Scientist: The target is a DUF732 domain-containing protein from Mycobacterium timonense, possibly just one domain of it: MCGLTVAVVCAGNAHADQSSDNYVHKYGFLVCAMLDRDPVLTPQRFANIVGYIQRDGSLTEDEATTAVADSSSQWCPEHSLDVQKATSQR

The starting design is a 65-residue minibinder: NELIARIYRAMRASLKRQRRRHRRRQAAQQGQAAQQQQEEQQEKEDDQFVERVLQRHLPFFLAQA

Predicted starting complex, target first:
């Protein structure tokens, strides 16, 4: 009977977080370059970046959004406030 | 093309920042430094990787113009 251990897995190494983390580790610099391309992060531009990363990494929309947020937080923190704002405004 | 060269330099700089932050994190945990020849090999591999990533994703960057 293994039904009650799902919460432990989600807390330690959630499936979506692991896919996002792998992308951030390998391609976080690419996400940062996309964010650097323009100084203004409009909702449309944010959606385009998320959708592109979703297709590139075979990620869900939530995983790709997390990957953009984590890439900015870990590798280009100068963009992290803009990314948080865009995420809440979608 | 001048736009393409700008994108390449930005991506290369972004990767170097990421490598620098990663080395700091590793050094804090392990504190070892047998890396001189590996750094030269790694830098050549990183330049090739940036070129492949740029070629693969260039349409995205050009569409932003």
């Amino acid at each position: 009977m293994c039904g009650l251990t799902v919460a432990v897995v989600c807390a330690g190494n959630a499936h979506a977080d692991q896919s996002s983390d792998n992308y951030v580790h390998k391609y976080g610099f690419l996400v940062c370059a996309m964010l650097d391309r323009d100084p203004v992060l409009t909702p449309q531009r944010f959606a385009n970046i998320v959708g592109y990363i979703q297709r590139d990494g075979s990620l869900t929309e939530d995983e790709a959004t997390t990957a953009v947020a984590d890439s900015s937080s870990q590798w280009c923190p100068e963009h992290s406030l803009d990314v948080q704002k865009a995420t809440s405004q979608r | 093309n001048e736009l393409i060269a700008r994108i390449y330099r930005a991506m290369r700089a972004s990767l170097k920042r990421q490598r620098r932050r990663h080395r700091r994190r590793q050094a804090a945990q392990q504190g070892q430094a047998a890396q001189q020849q590996q750094e030269e090999q790694q830098e050549k591999e990183d330049d090739q990787f940036v070129e492949r990533v740029l070629q693969r994703h260039l349409p995205f960057f050009l569409a932003q113009a």

Where do they meet?

Colleague: On a helical face of the target, where Tyr27, Phe29, Leu30, Ala33, Met34, Ile49, Tyr52 and Trp75 offer nonpolar surface alongside charged Arg37, Arg45 and Asp56. The binder lays two helices against it. Every structure and binding effect here is inferred by computation, not observed.

Scientist: Each step modifies the baseline, the best design so far. What does L3V do? Leu3, in the binder's first helix, only grazes target Arg37.

Colleague: It is expected to make no real difference, so the baseline stays. Valine has no steady target contact, but there is probably little to lose.

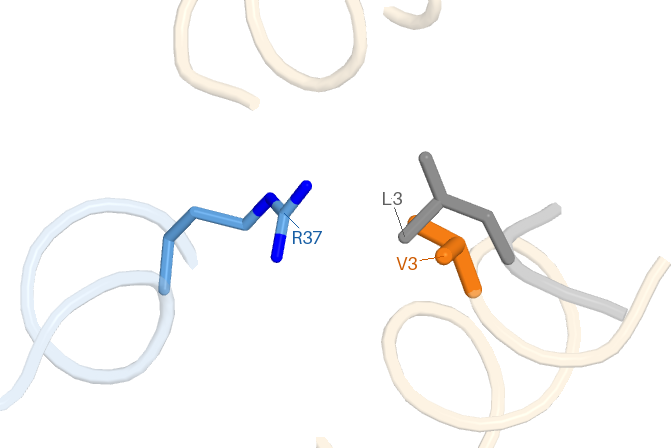
L3V beside target Arg37, with the old side chain gray, the new one orange and target residues blue. These views use one predicted model apiece and draw its polar contacts as dashes; a bond that most other predictions lack is treated as absent in the text.

Scientist: What about L3M with L15P? Leu15, also in the first helix, rests on target Phe29.

Colleague: The pair is expected to hurt badly, and no reliable pose emerges. Proline disrupts helical hydrogen bonding, making it the likelier cause, though the swaps aren't separated.

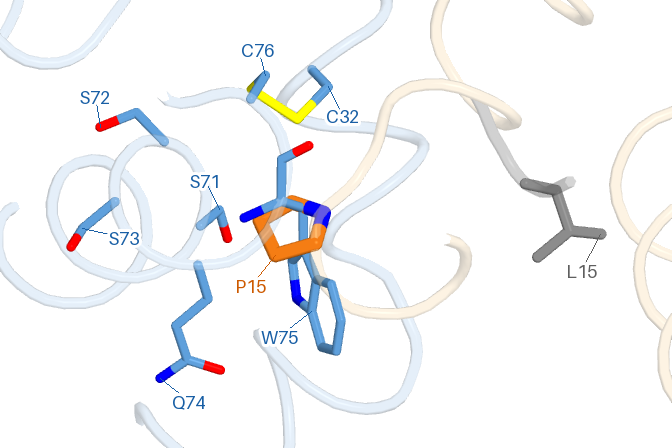
L15P near target Cys32, Gln74 and Trp75, overlaid on the earlier pose.

Scientist: And R56H with H57R, in the second helix? Arg56 forms a salt bridge with target Asp56. His57 touches target Leu30, Tyr52 and Asp56, and hydrogen-bonds to that tyrosine.

Colleague: This design is far less likely to bind, by the model, and its placement is uncertain. Histidine is short and mostly neutral, so it may not sustain the salt bridge, while arginine may not fit where the ring sits.

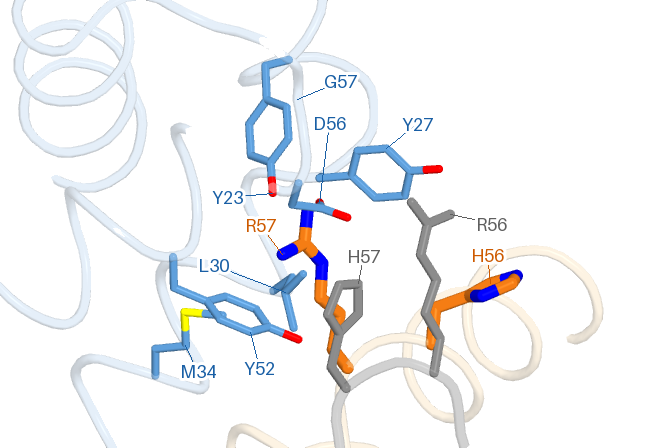
R56H and H57R near target Leu30, Tyr52 and Asp56, overlaid on the earlier pose.

Scientist: Further along, Phe61 lies against target Leu30, Ala33, Met34 and Arg37. How does F61Q fare?

Colleague: It is computed to be unfavorable, with no dependable pose. A polar amide presumably cannot replace a phenyl ring on that largely greasy patch.

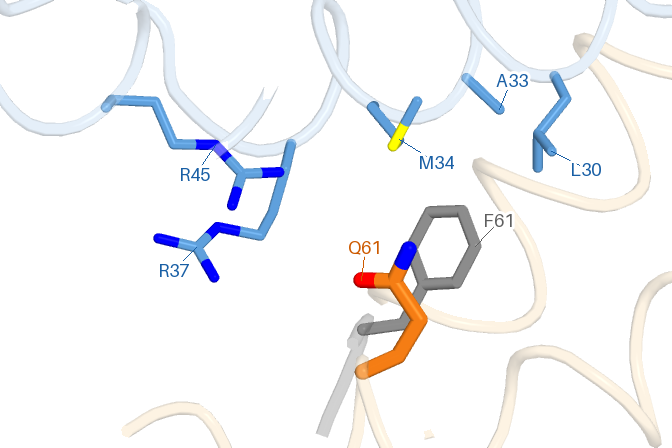
F61Q with target Leu30, Ala33, Met34, Arg37 and Arg45.

Scientist: Suppose L15N comes with H57V, replacing the leucine on target Phe29 and the histidine on target Leu30, Tyr52 and Asp56.

Colleague: That is expected to be a much weaker binder, and the model cannot place it confidently. Asparagine is less hydrophobic than leucine, and valine's side chain cannot hydrogen-bond to the tyrosine. Either could matter.

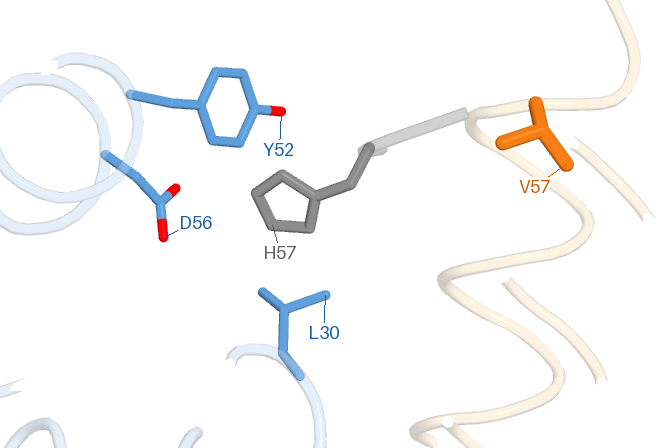
H57V near target Leu30, Tyr52 and Asp56, overlaid on the earlier pose.

Scientist: Take V53I with F61V. Val53, in the second helix, contacts target Phe29 and Leu30, while Phe61 covers the patch around target Met34.

Colleague: Together they are computed to be strongly unfavorable, leaving the pose unresolved. Losing the ring at 61 fits the glutamine result, but isoleucine's extra bulk could contribute too.

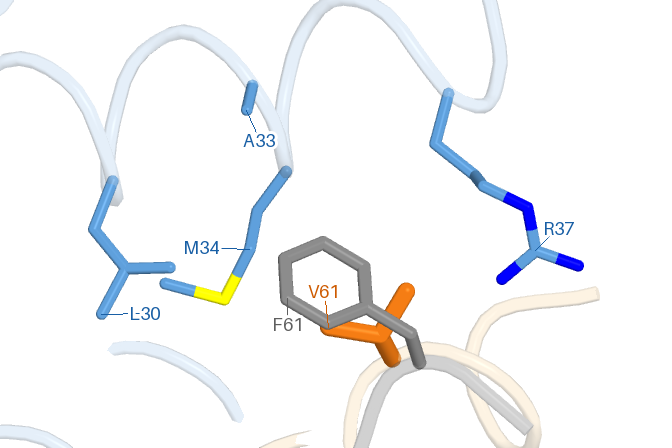
F61V with target Leu30, Ala33, Met34 and Arg37.

Scientist: How about Q18W with H57F? Gln18, in the first helix, touches target Trp75 and hydrogen-bonds to the backbone of target His25 and Phe29. His57 has its bond to target Tyr52.

Colleague: The combination is expected to hurt, and gives no trustworthy pose. Both swaps replace polar groups with larger, greasier rings, so lost hydrogen bonds or crowding could explain it.

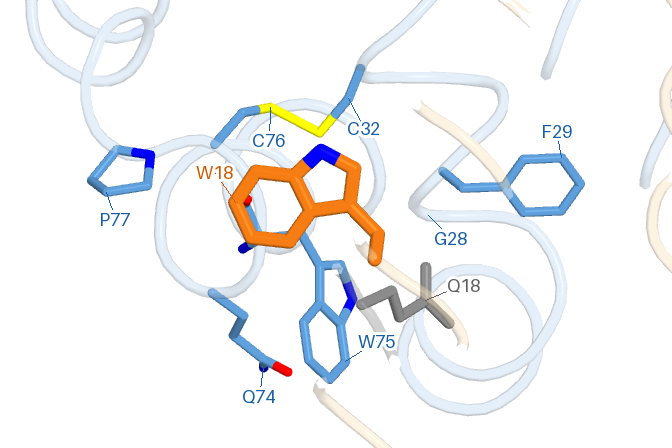
Q18W near target Phe29, Gln74 and Trp75, overlaid on the earlier pose.

Scientist: Leu54, in the second helix, has no lasting contact with the target. What happens with L54A?

Colleague: The design is about as likely to bind, by the model, and the baseline stands. Alanine makes no contact either, and probably preserves the helix.

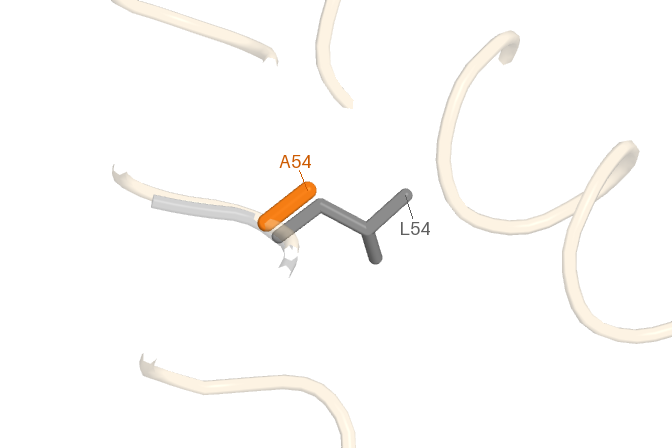
L54A, with no target residue close enough to be drawn.

Scientist: Consider L3F with M11W. Leu3 brushes target Arg37, and Met11, in the same helix, sits on target Ala33.

Colleague: This is expected to be a weaker binder, with no convincing placement. Rigid tryptophan may not fit where flexible methionine does, although this step cannot assign blame.

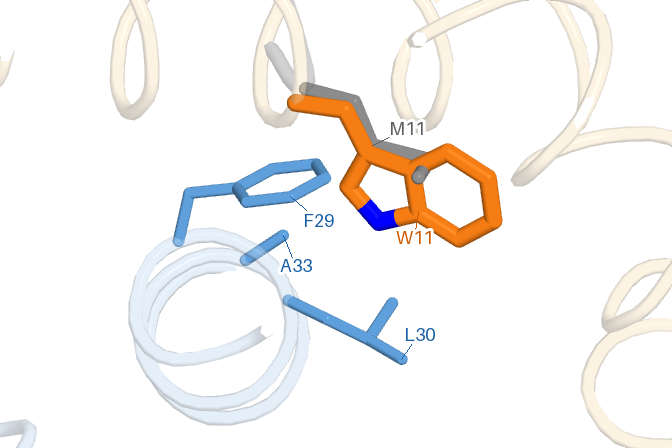
M11W with target Phe29, Leu30 and Ala33.

Scientist: Near the binder's C terminus, Gln64 hydrogen-bonds to target Arg45. What does Q64N give?

Colleague: It is expected to help, and becomes the baseline. Asn64 makes a backbone hydrogen bond with target Arg37. Binder Met11 gains target Leu30, Val50 gains Phe29, and Leu15 moves from Phe29 to Trp75, while binder Ser14 and Gln18 each lose a hydrogen bond to the target backbone. The shorter amide may let the helices settle into better packing.

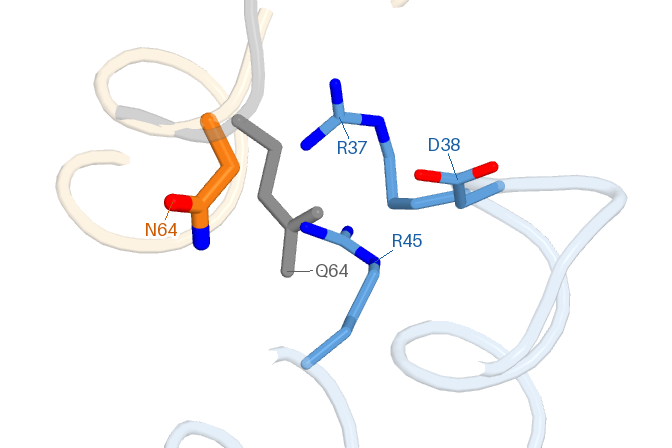
Q64N with target Arg37, Asp38 and Arg45.

Scientist: What of A10V with F49P? Ala10, in the first helix, skims target Asp36. Phe49, in the second, lies against target Lys26, Tyr27 and Phe29.

Colleague: Binding is less likely, by the model. Neither new residue holds a contact, and the pose shifts: binder Met11 leaves target Phe29 and Leu30, while Leu15 picks up Phe29 and Ala33. Proline removes an aromatic contact and may distort the helix, though valine could share the blame.

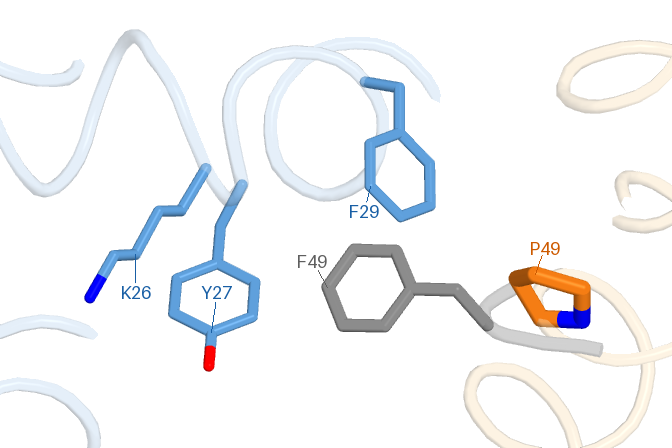
F49P with target Lys26, Tyr27 and Phe29.

Scientist: Both Leu15 and Gln18 in the baseline touch target Trp75. How do L15M and Q18H do together?

Colleague: They are computed to be favorable, and both carry forward. Met15 spans target Phe29 and Trp75, while His18 stays against Trp75. Methionine's reach may bridge the rings, and histidine may suit an aromatic neighbor, but neither swap can be credited alone.

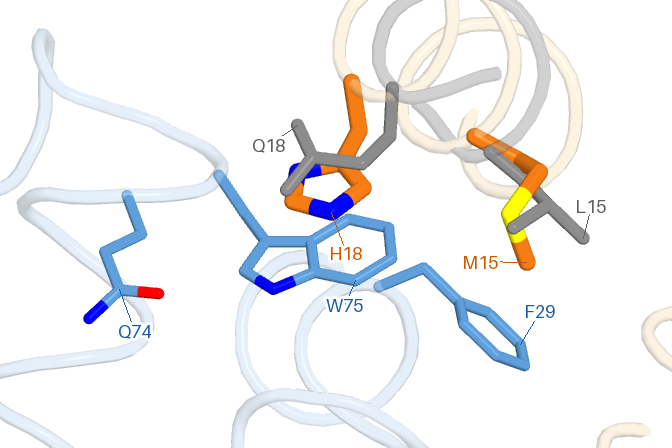
L15M and Q18H with target Phe29, Gln74 and Trp75.

Scientist: And F49L by itself, at the ring touching target Lys26, Tyr27 and Phe29?

Colleague: It is expected to be a weaker binder. Leucine keeps only Phe29, and a new salt bridge from binder Arg17 to target Glu78 doesn't compensate. Hydrophobicity alone seems insufficient here.

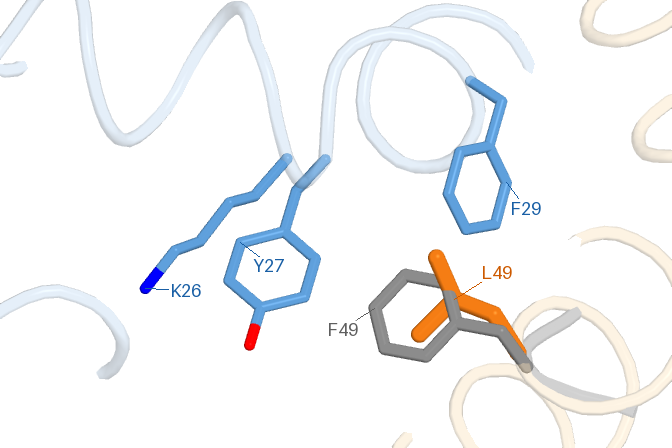
F49L with target Lys26, Tyr27 and Phe29.

Scientist: What about F49A, starting from those same contacts?

Colleague: That is expected to hurt as well. Alanine scarcely reaches target Phe29. Together with leucine and proline, it suggests this position needs the breadth of an aromatic ring.

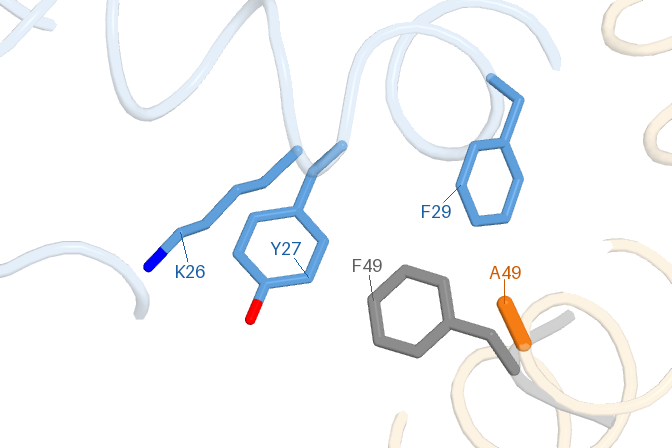
F49A with target Lys26, Tyr27 and Phe29.

Scientist: Phe60, in the second helix, now contacts target Met34 and Tyr52. How does F60W compare?

Colleague: It is expected to be a stronger binder, and becomes the baseline. Trp60 keeps those contacts, adds target Arg37 and Ile49, and hydrogen-bonds to target Asn48. The larger indole probably fills the site better while offering an NH group that phenylalanine lacks.

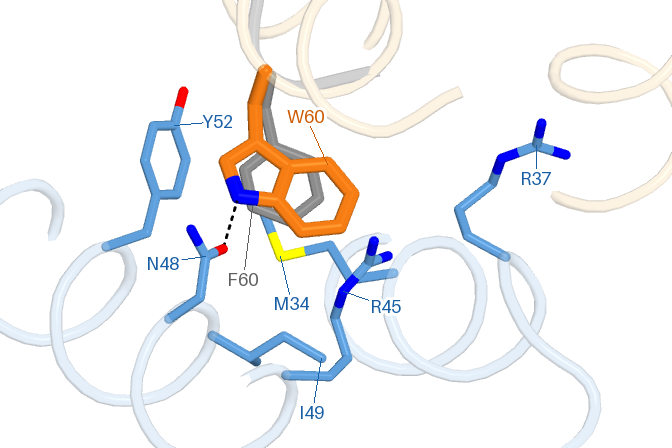
F60W with target Met34, Arg37, Asn48, Ile49 and Tyr52.

Scientist: Take L3F with Q35G. Leu3 still only grazes target Arg37, and Gln35, in the binder's loop, has no steady target contact.

Colleague: This design is more likely to bind, by the model, so both swaps stay. Phe3 settles against target Arg37, plausibly because aromatic rings pair well with arginine. Gly35 makes no contact but might ease the loop, so the credit is unresolved. This also points to M11W as the trouble in the earlier L3F pairing, although the baseline differs.

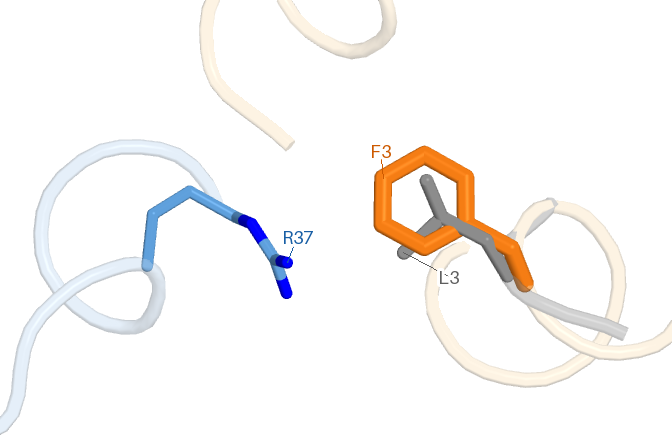
L3F beside target Arg37.

Scientist: What do I4R and A10E do? Neither first-helix residue keeps a target contact in this baseline.

Colleague: They are computed to be roughly neutral and aren't kept. Arg4 stays out of contact. Glu10 forms a salt bridge with target Arg37 but lies near negative Asp36. Binder Arg6 also approaches the like-charged Arg37, and Phe3 loses its contact there. The gains and costs may cancel.

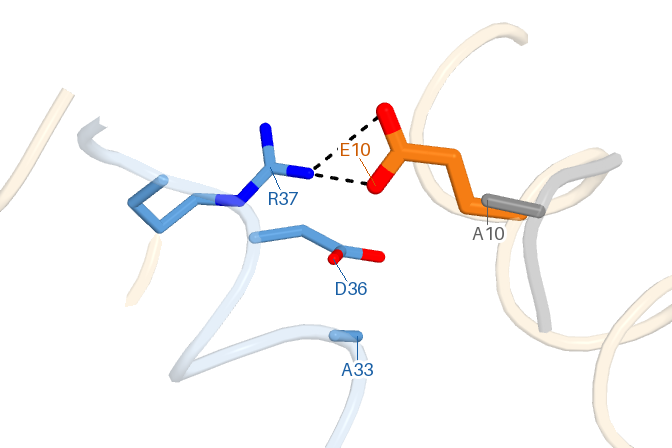
A10E with target Ala33, Asp36 and Arg37.

Scientist: And A33E with A34P, at binder loop alanines that make no lasting target contact?

Colleague: They are expected to leave binding about the same, so the baseline holds. Neither new residue engages the target, and a loop probably accommodates proline more easily than a helix does.

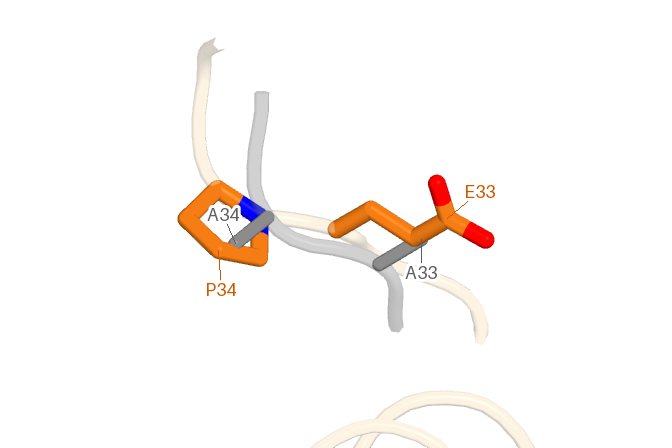
A33E and A34P, with no target residue close enough to be drawn.

Scientist: Binder Met11 now lies against target Phe29, Leu30 and Ala33. What happens with M11T?

Colleague: It is computed to be strongly unfavorable. Threonine retains only Phe29, and the salt bridge between binder Arg56 and target Asp56 disappears. A short, polar side chain probably leaves a gap that unsettles the wider interface. If tryptophan is indeed too bulky here, the fit is narrow.

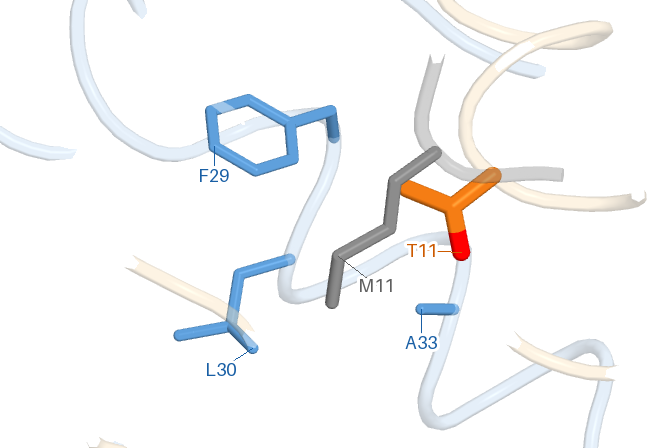
M11T with target Phe29, Leu30 and Ala33.

Scientist: Which design comes out best overall?

Colleague: The one carrying L3F, L15M, Q18H, Q35G, F60W and Q64N: NEFIARIYRAMRASMKRHRRRHRRRQAAQQGQAAGQQQEEQQEKEDDQFVERVLQRHLPWFLANA

It is expected to be a much stronger binder than the start, and its predicted interface is confident. In this complex, binder Asn64 touches and hydrogen-bonds to target Arg45.

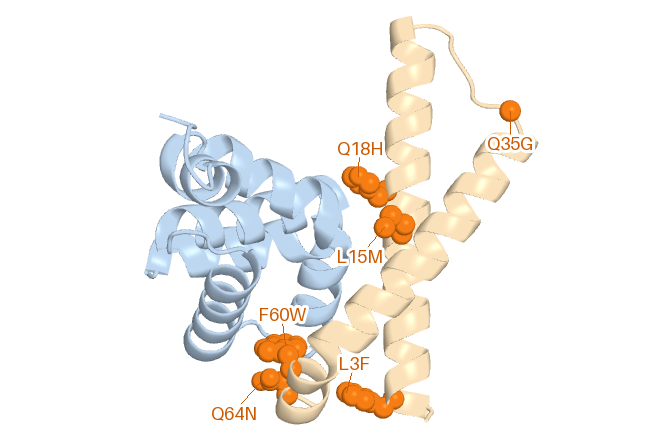
The whole final complex, with the target pale blue, the binder pale orange and side chains that differ from the start as orange spheres.

Scientist: So what does this target want from a binder?

Colleague: The predictions favor broad nonpolar packing with a few well-placed polar groups. The clearest preferences are phenylalanine at 49 against target Lys26, Tyr27 and Phe29, phenylalanine at 61 over target Leu30 and Met34, and long, flexible methionine at 11 beside target Ala33. Tryptophan at 60 adds packing and a hydrogen bond to target Asn48, and the shorter amide is favored at 64.

With less certainty, because their swaps come in pairs, the predictions favor binder Met15 and His18 against target Trp75, Phe3 against target Arg37, and keeping Val53 on target Phe29 and Leu30, Arg56 by target Asp56 and His57 by target Tyr52. Binder position 54 and the loop at 33 and 34 look tolerant. What the predictions disfavor is shrinking the side chains at 11, 49 or 61, and probably putting proline in the contacting helices or tryptophan at 11. An added salt bridge may bring nothing when like charges sit beside it.